Designing a minibinder against Gloeobacter Gll1213

Target, the Gll1213 protein: MSNAVGRSRPVSGNAAEPGAGSLQQAVAVDNYRAIKVLSIQFSLSRKQVKEIFGISERTQYRYERENPMLKPSVGDRLKRFRRILTQAVDLFEDEGEAERWLASSKVDLEGLAPLDLLGTDEGSKRVEQMLYRAEYGIFG

Starting binder: MLSVKDRLRIREKIKELNKFLEKGATLEEAKESARDIAKYFMSEFEGSDEEAVEEFREVVENLDKIESVEELQKMLSLVYIKYI

The predicted pose of the binder on its target:
């Protein structure tokens, strides 16, 4: 669908620089393909994509054909997912190990995998805390 | 692929090692204990879970490079978080 326009343009800048790079990032949005790539990378079911990213299964079929820009709420969930993936990759220093860790069931999560918690703010914070404790050598 | 029971055994051994450090073990005492535990699990899983064997082999190989309690605790936490 068509974009709304812009909201606006205050002319004055704050400090002016280095706004150009930040502005470029601020207007860049992800399309559904970014979620599709992750779903393949982690072998996510449609139910998992719905729970993690908030996109119903029927809408996923349509988005696969149309590749639309993501709504802001879905984009925010994608940013949260990417932040946690980056934290895991930084901890393990290995993308494959981080992916396996996120996808593997944990006894401390009662059989759920960390990926299963990423559909909510609280679950995501719990996963971030697990990674933080490991980074600083804190057991438990 | 490790069973829940095997994962719990590994994490409990790692917690025991961290307690040993907290109670005043020297770095070299803790490294020797870590090496013994890693070699035990390598033998236990040989032939049944080669990914686990390789992980513990890397622990054994990297222990000589550990020069502080903090480094050892970080290595142990990375192993621990894989089995929680």
């Amino acid at each position: 669908m068509s974009n709304a326009v812009g909201r606006s343009r205050p002319v004055s800048g704050n400090a002016a620089e280095p706004g150009a790079g930040s502005l470029q990032q601020a207007v860049a949005v992800d399309n559904y393909r970014a979620i599709k790539v992750l779903s393949i990378q982690f072998s996510l079911s449609r139910k998992q994509v719905k729970e993690i990213f908030g996109i119903s299964e029927r809408t996923q079929y349509r988005y696969e054909r149309e590749n639309p820009m993501l709504k802001p709420s879905v984009g925010d969930r994608l940013k949260r997912f990417r932040r946690i993936l980056t934290q895991a990759v930084d901890l393990f220093e290995d993308e494959g190990e981080a992916e396996r860790w996120l996808a593997s069931s944990k006894v401390d999560l009662e059989g759920l995998a960390p990926l299963d918690l990423l559909g909510t703010d609280e679950g995501s914070k719990r996963v971030e805390q697990m990674l933080y404790r490991a980074e600083y050598g804190i057991f438990g | 692929m490790l069973s829940v029971k095997d994962r719990l055994r590994i994490r409990e051994k790692i917690k025991e090692l961290n307690k040993f450090l907290e109670k005043g073990a020297t770095l070299e005492e803790a490294k020797e204990s870590a090496r013994d535990i890693a070699k035990y699990f390598m033998s236990e899983f040989e032939g049944s879970d080669e990914e686990a064997v390789e992980e513990f082999r890397e622990v054994v190989e990297n222990l000589d490079k550990i020069e502080s309690v903090e480094e050892l605790q970080k290595m142990l936490s990375l192993v621990y978080i894989k089995y929680i």

All structures and outcomes here are computed predictions, not measurements.

Q: The binder's Arg11, in helix 1, forms a salt bridge with target Asp108. Does predicted binding rise with leucine in place of Arg11?

A: No, it stays about flat, and the starting design remains the current lead. Leucine makes no lasting target contact, which suggests that arginine's bridge adds little.

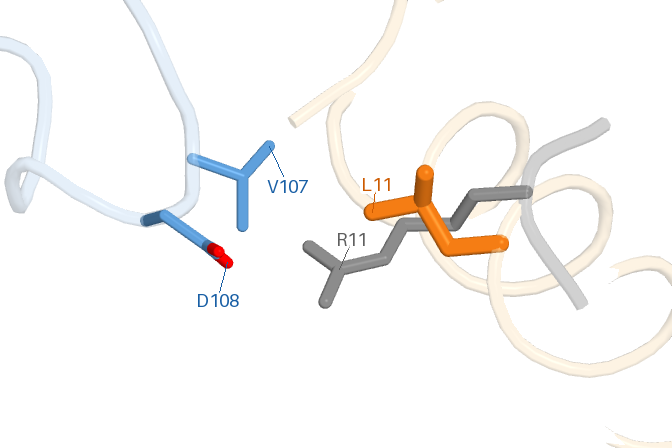
Leucine (orange) replaces Arg11 (gray), with target Val107 and Asp108 in blue. Each close-up shows one of several predicted models, with close polar atoms joined by dashes; only those that persist from model to model count as bonds in the text.

Q: Which way does predicted affinity move with lysine in place of that same Arg11?

A: Upward, and this mutant becomes the current lead. Lys11 also bridges to target Asp108, so the shorter side chain may simply position its charge better.

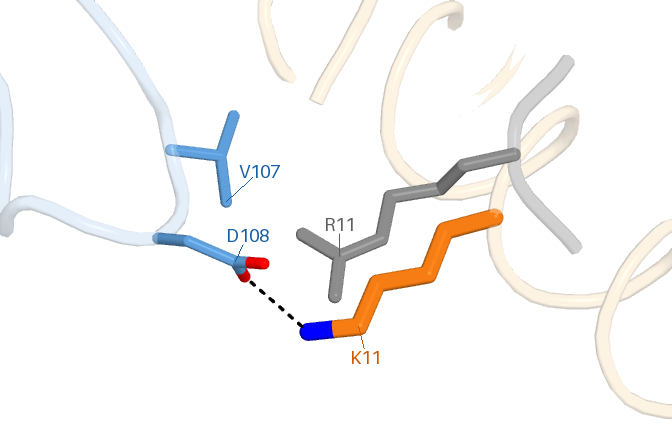
Lysine replaces Arg11, shown with target Val107 and Asp108.

Q: The binder's terminal Ile84 hydrogen-bonds, backbone to backbone, with target Val107 and Asp108. With asparagine in its place, is the binder worse than the current lead?

A: Yes, it is predicted to bind far worse. Asn84 keeps those bonds and touches Asp108, but binder Tyr80 and Lys82 lose their hydrogen bonds to target Asp108 and Lys106, respectively. A polar side chain here may unsettle its neighbors.

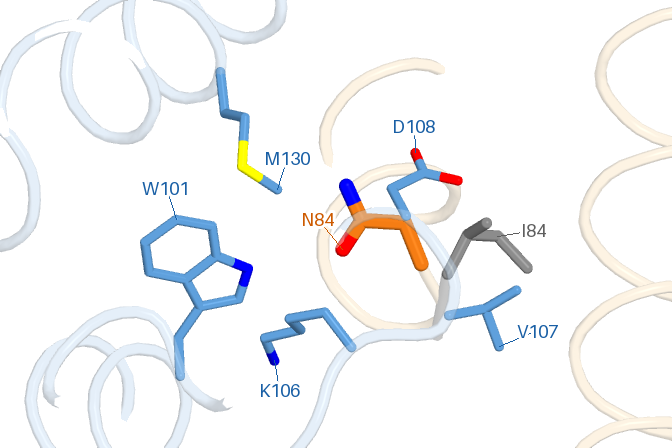
Asparagine replaces Ile84, shown with target Lys106, Val107 and Asp108.

Q: In binder helix 4, Ser77 hydrogen-bonds to the backbone of target Ala134 and lies against Ala134, Gly137 and Phe139. Binder Lys82 pairs with target Glu97, and its backbone bonds to Lys106. Does binding survive alanine in place of Ser77, isoleucine in place of Lys82 and phenylalanine in place of Ile84?

A: No, predicted binding weakens sharply. No reliable bound arrangement emerges, so contacts cannot show which replacement is responsible.

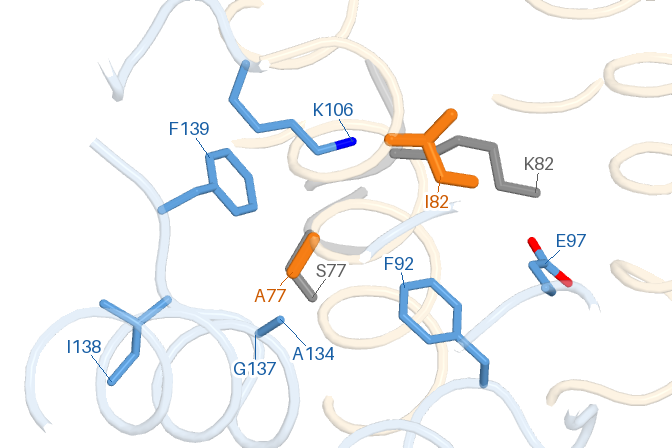
Alanine replaces Ser77 and isoleucine Lys82, shown with target Glu97, Ala134 and Phe139.

Q: Binder Leu8 grazes target Val107, while binder Tyr80 hydrogen-bonds to target Asp108 and rests on Phe139. What happens with phenylalanine in place of Leu8, arginine in place of Tyr80 and leucine in place of Ile84?

A: Predicted binding drops steeply. The binder's placement becomes uncertain, and the replacements' effects cannot be separated.

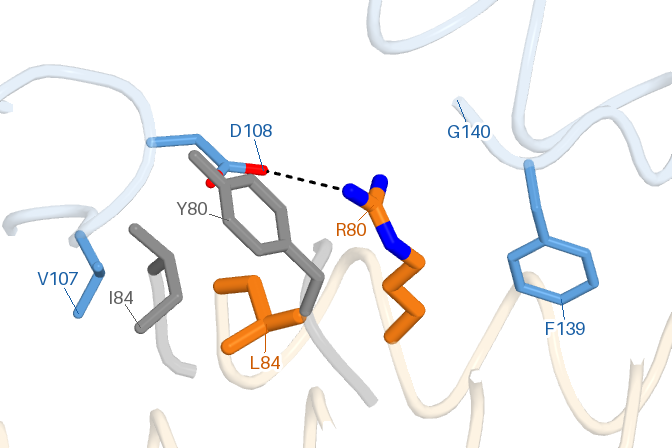
Leucine replaces Ile84 and arginine Tyr80, shown with target Val107, Asp108 and Phe139.

Q: Binder Lys11 and Lys82 pair with target Asp108 and Glu97. What happens when the binder carries valine in place of Lys11, tyrosine in place of Lys82 and valine in place of Ile84?

A: Modelled binding deteriorates greatly. Val11 has no steady partner, Tyr82 hydrogen-bonds to target Arg100, and binder Ser77 leaves target Gly137. Val84 preserves the backbone bonds, so the lost salt bridges are a plausible, unproven cause.

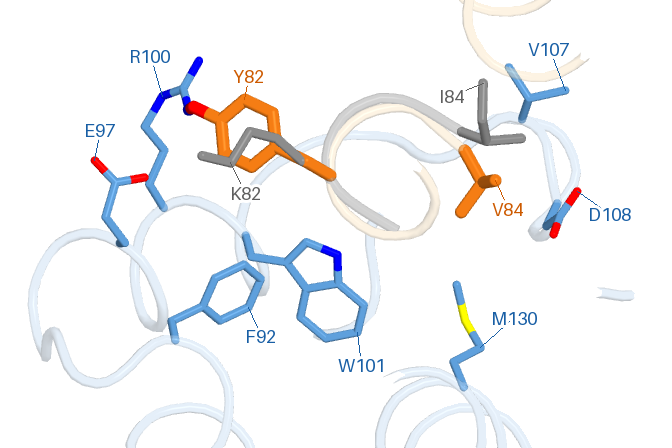
Tyrosine replaces Lys82 and valine Ile84, shown with target Glu97, Arg100 and Asp108.

Q: Binder Ile81 nestles among target Phe92, Trp101, Met130, Leu131 and Ala134. Does predicted binding rise with threonine in its place?

A: No, it falls. Threonine adds hydrogen bonds to target Trp101 and Lys106 but no longer packs against Trp101, Met130 or Leu131. Filling this hydrophobic pocket appears to matter more than adding polar bonds.

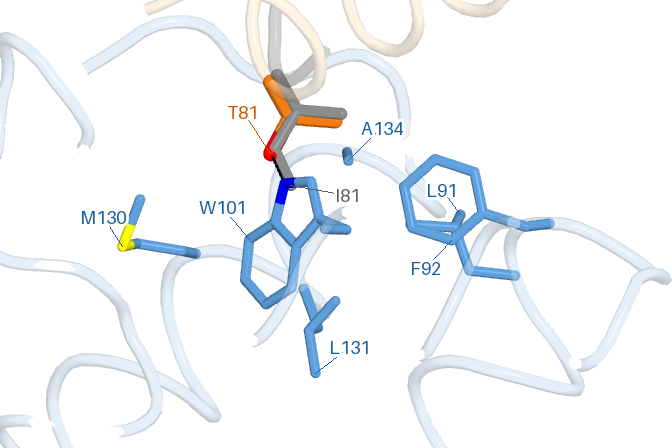
Threonine replaces Ile81, shown with target Phe92, Trp101, Met130 and Leu131.

Q: Which way does predicted affinity move with lysine in place of Tyr80, the partner of target Asp108 and Phe139?

A: Downward. Lysine only brushes target Asp108, Phe139 and Gly140, and although some packing appears elsewhere, binder Ser77 loses its hydrogen bond. A positive charge apparently cannot substitute for tyrosine's ring and hydroxyl, even beside an aspartate.

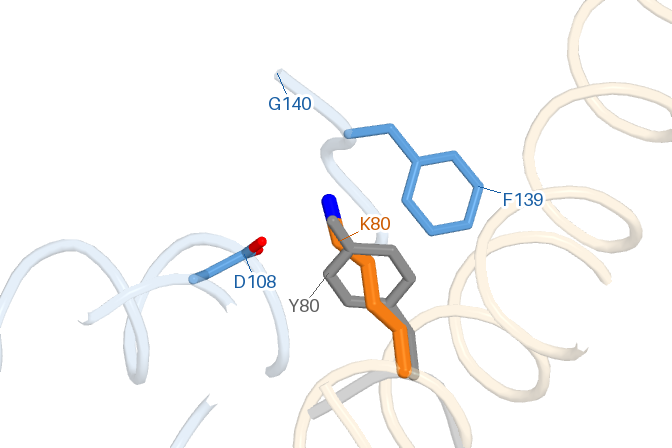
Lysine replaces Tyr80, shown with target Asp108, Phe139 and Gly140.

Q: Binder Leu76 leans on target Phe139. With glutamine in place of Leu76, phenylalanine in place of the pocket-filling Ile81 and tyrosine in place of Ile84, is the binder worse than the current lead?

A: Yes, it is predicted to bind far worse, and no dependable complex forms. The rings may be too bulky, though no replacement is tested alone.

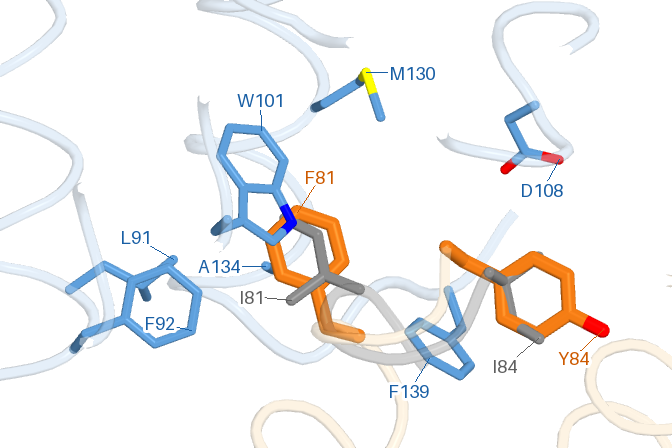
Phenylalanine replaces Ile81 and tyrosine Ile84, shown with target Phe92, Trp101 and Asp108.

Q: Binder Ile14 touches target Phe139, and binder Leu78 touches target Leu91. Does binding stay intact with tyrosine in place of Ile14, phenylalanine in place of Leu78 and glutamate in place of the salt-bridging Lys82?

A: No, it is predicted to weaken. Both rings keep the old partners, but position 82 loses its bridge to target Glu97, as does binder Lys74 to target Glu135. Putting an acid near Glu97 may contribute.

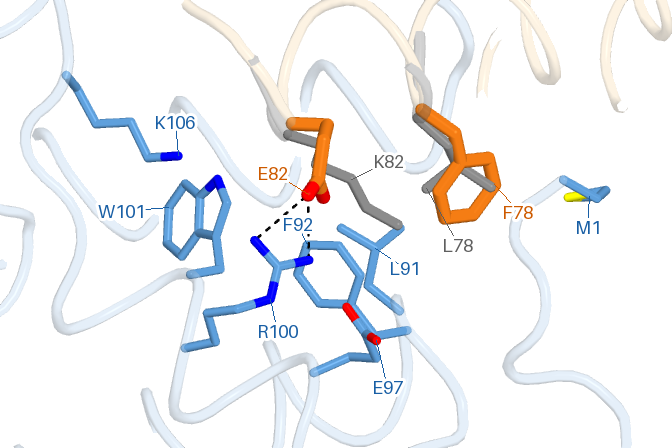
Glutamate replaces Lys82 and phenylalanine Leu78, shown with target Leu91, Glu97 and Lys106.

Q: Binder Asn18 rests against target Phe139. What happens with methionine in place of Asn18, threonine in place of the salt-bridging Lys11 and phenylalanine in place of Ile81?

A: Predicted binding falls a long way, and the binder finds no convincing position. Phenylalanine again occupies position 81, hinting at crowding without proving it.

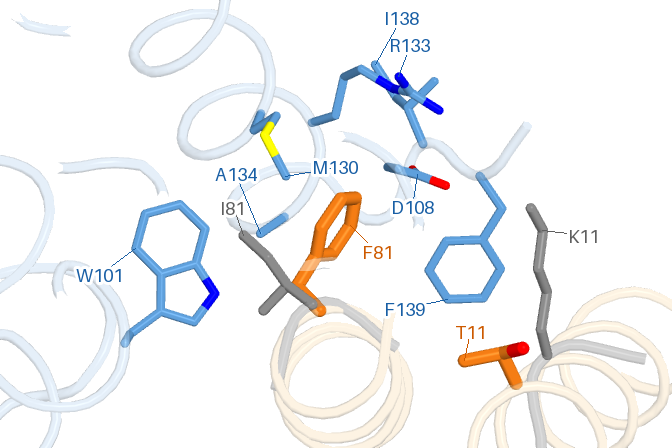
Phenylalanine replaces Ile81 and threonine Lys11, shown with target Trp101, Asp108 and Met130.

Q: Binder Arg7 hydrogen-bonds to the backbone of target Ser105 and touches Val107, while binder Lys74 pairs with target Glu135. What happens when the binder carries lysine in place of Arg7, leucine in place of Lys74 and lysine in place of Ile84?

A: Computed binding deteriorates severely. Without a trustworthy bound structure, the cause stays open.

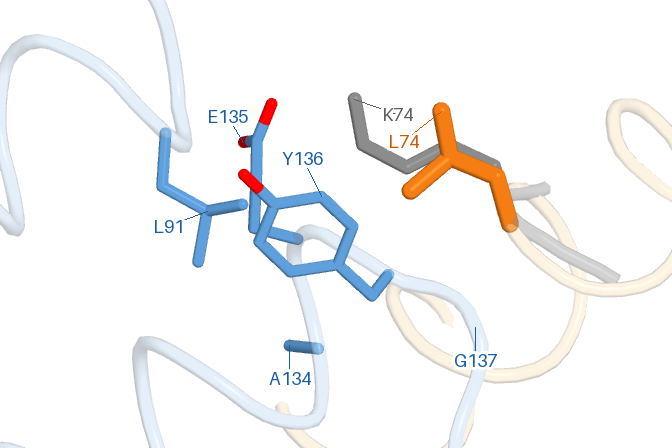
Leucine replaces Lys74, overlaid on the current lead's bound position, with target Leu91, Glu135 and Tyr136.

Q: Does predicted binding rise with serine in place of Leu78, which lies against target Leu91?

A: No, it falls sharply. This replacement alone leaves the docking uncertain, suggesting that position 78 needs a sizeable hydrophobic side chain, whether to cover Leu91 or to steady the binder's helix.

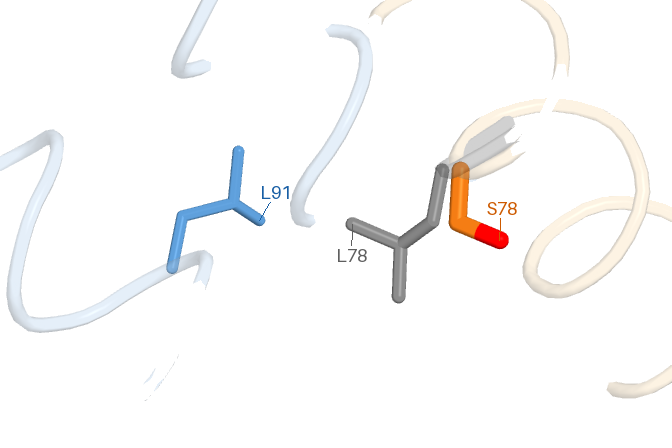
Serine replaces Leu78, shown with target Leu91.

Q: Binder Arg7, Lys74 and Ile81 engage target Ser105, Glu135 and the hydrophobic pocket, respectively. Which way does predicted affinity move with glycine in place of Arg7, isoleucine in place of Lys74 and tryptophan in place of Ile81?

A: Steeply downward, with no well-defined complex. Tryptophan may overfill the pocket, but removing the charged side chains could also matter.

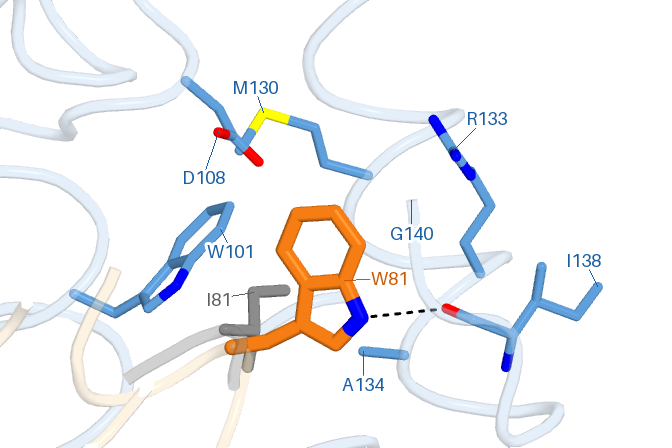
Tryptophan replaces Ile81, shown with target Trp101, Met130 and Ala134.

Q: Binder Asn18 touches target Phe139, while binder Ser77 and Ile84 hydrogen-bond to the target's backbone. With aspartate in place of Asn18, alanine in place of Ser77 and valine in place of Ile84, is the binder worse than the current lead?

A: No, it is predicted to bind far better and becomes the current lead. Asp18 and Val84 keep the old contacts, and Ala77 gives up the hydrogen bond but still fits against target Ala134, Gly137 and Phe139. Alanine favors helices and may suit this nonpolar patch, but the contacts do not explain the gain or single out a replacement. Ala77 and Val84 each appear in a much poorer mutant above, so a combination's result need not apply to its members.

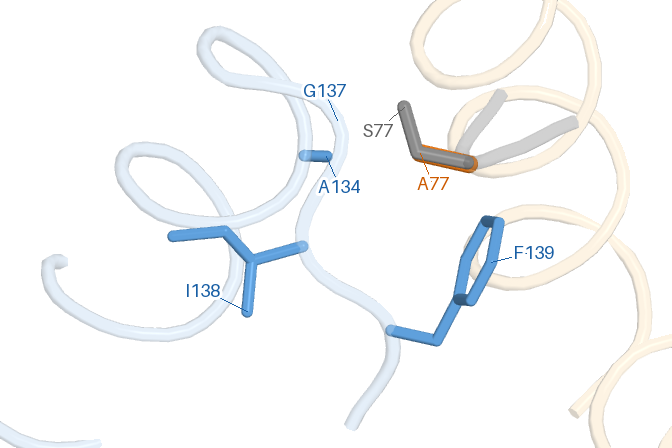
Alanine replaces Ser77, shown with target Ala134, Gly137 and Phe139.

Q: Binder Ile14 and Gln73 touch target Phe139 and Gly137, and binder Lys82 now retains only its backbone bond to target Lys106. Does binding survive leucine in place of Ile14, lysine in place of Gln73 and arginine in place of Lys82?

A: Yes, predicted binding improves, making this the current lead. Those contacts persist, and Arg82 restores the salt bridge to target Glu97, although binder Lys74 loses target Glu135. Arginine's reach may help, but its effect is not isolated.

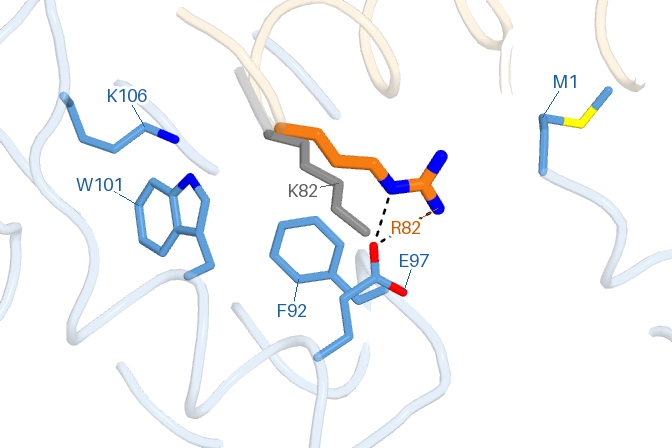
Arginine replaces Lys82, shown with target Phe92, Glu97 and Lys106.

Q: Binder Lys15 hydrogen-bonds to the backbone of target Phe139, binder Ile81 fills the pocket, and binder Val84 holds target Val107 and Asp108. What happens with alanine in place of Lys15, serine in place of Ile81 and glutamine in place of Val84?

A: Predicted binding plunges, and the binder cannot be placed reliably. This fits the earlier results for polar side chains at 81 and 84, though each replacement's share is unknown.

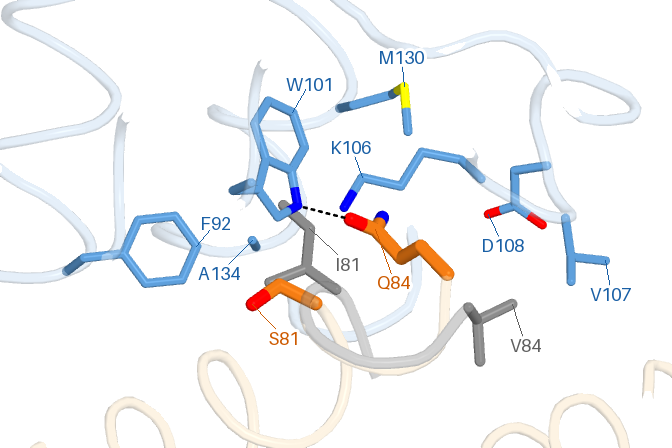
Serine replaces Ile81 and glutamine Val84, shown with target Phe92, Trp101, Val107 and Asp108.

The best design carries Lys11, Leu14, Asp18, Lys73, Ala77, Arg82 and Val84. Its interface is confidently modelled, and it is predicted to bind far better than the start.

Final binder: MLSVKDRLRIKEKLKELDKFLEKGATLEEAKESARDIAKYFMSEFEGSDEEAVEEFREVVENLDKIESVEELKKMLALVYIRYV

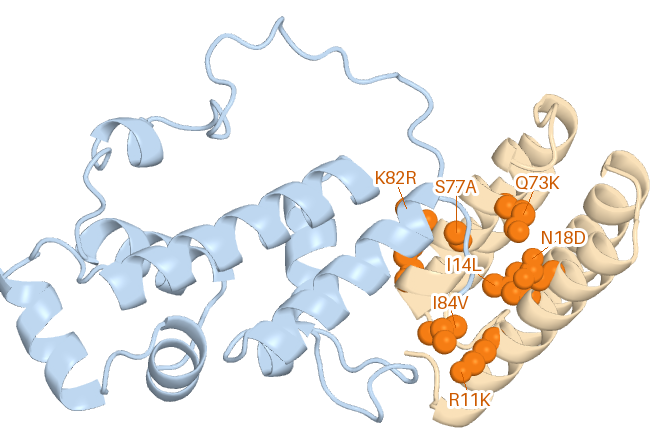
The final complex shows the target in pale blue, the binder in pale orange and the changed side chains as orange spheres.

The predictions favor an interface carried by the binder's helix 4 and tail. They favor isoleucine at 81 for the target's pocket around Phe92 and Trp101, leucine at 78 against target Leu91, and tyrosine at 80 spanning target Asp108 and Phe139. The best combination has a small alanine at 77 and a compact, nonpolar valine at 84, whose backbone pairs with target Val107 and Asp108.

Around this core, they favor positive partners for the target's acids: lysine at 11 for Asp108 and, less certainly, arginine at 82 for Glu97. Binder positions 14, 18 and 76 help enclose target Phe139. The predictions disfavor polar side chains at 78, 81 and 84, and lysine at 80. Aromatic rings at 81 or 84 and loss of the positive charge at 82 also look unfavorable, though that evidence comes only from combined replacements.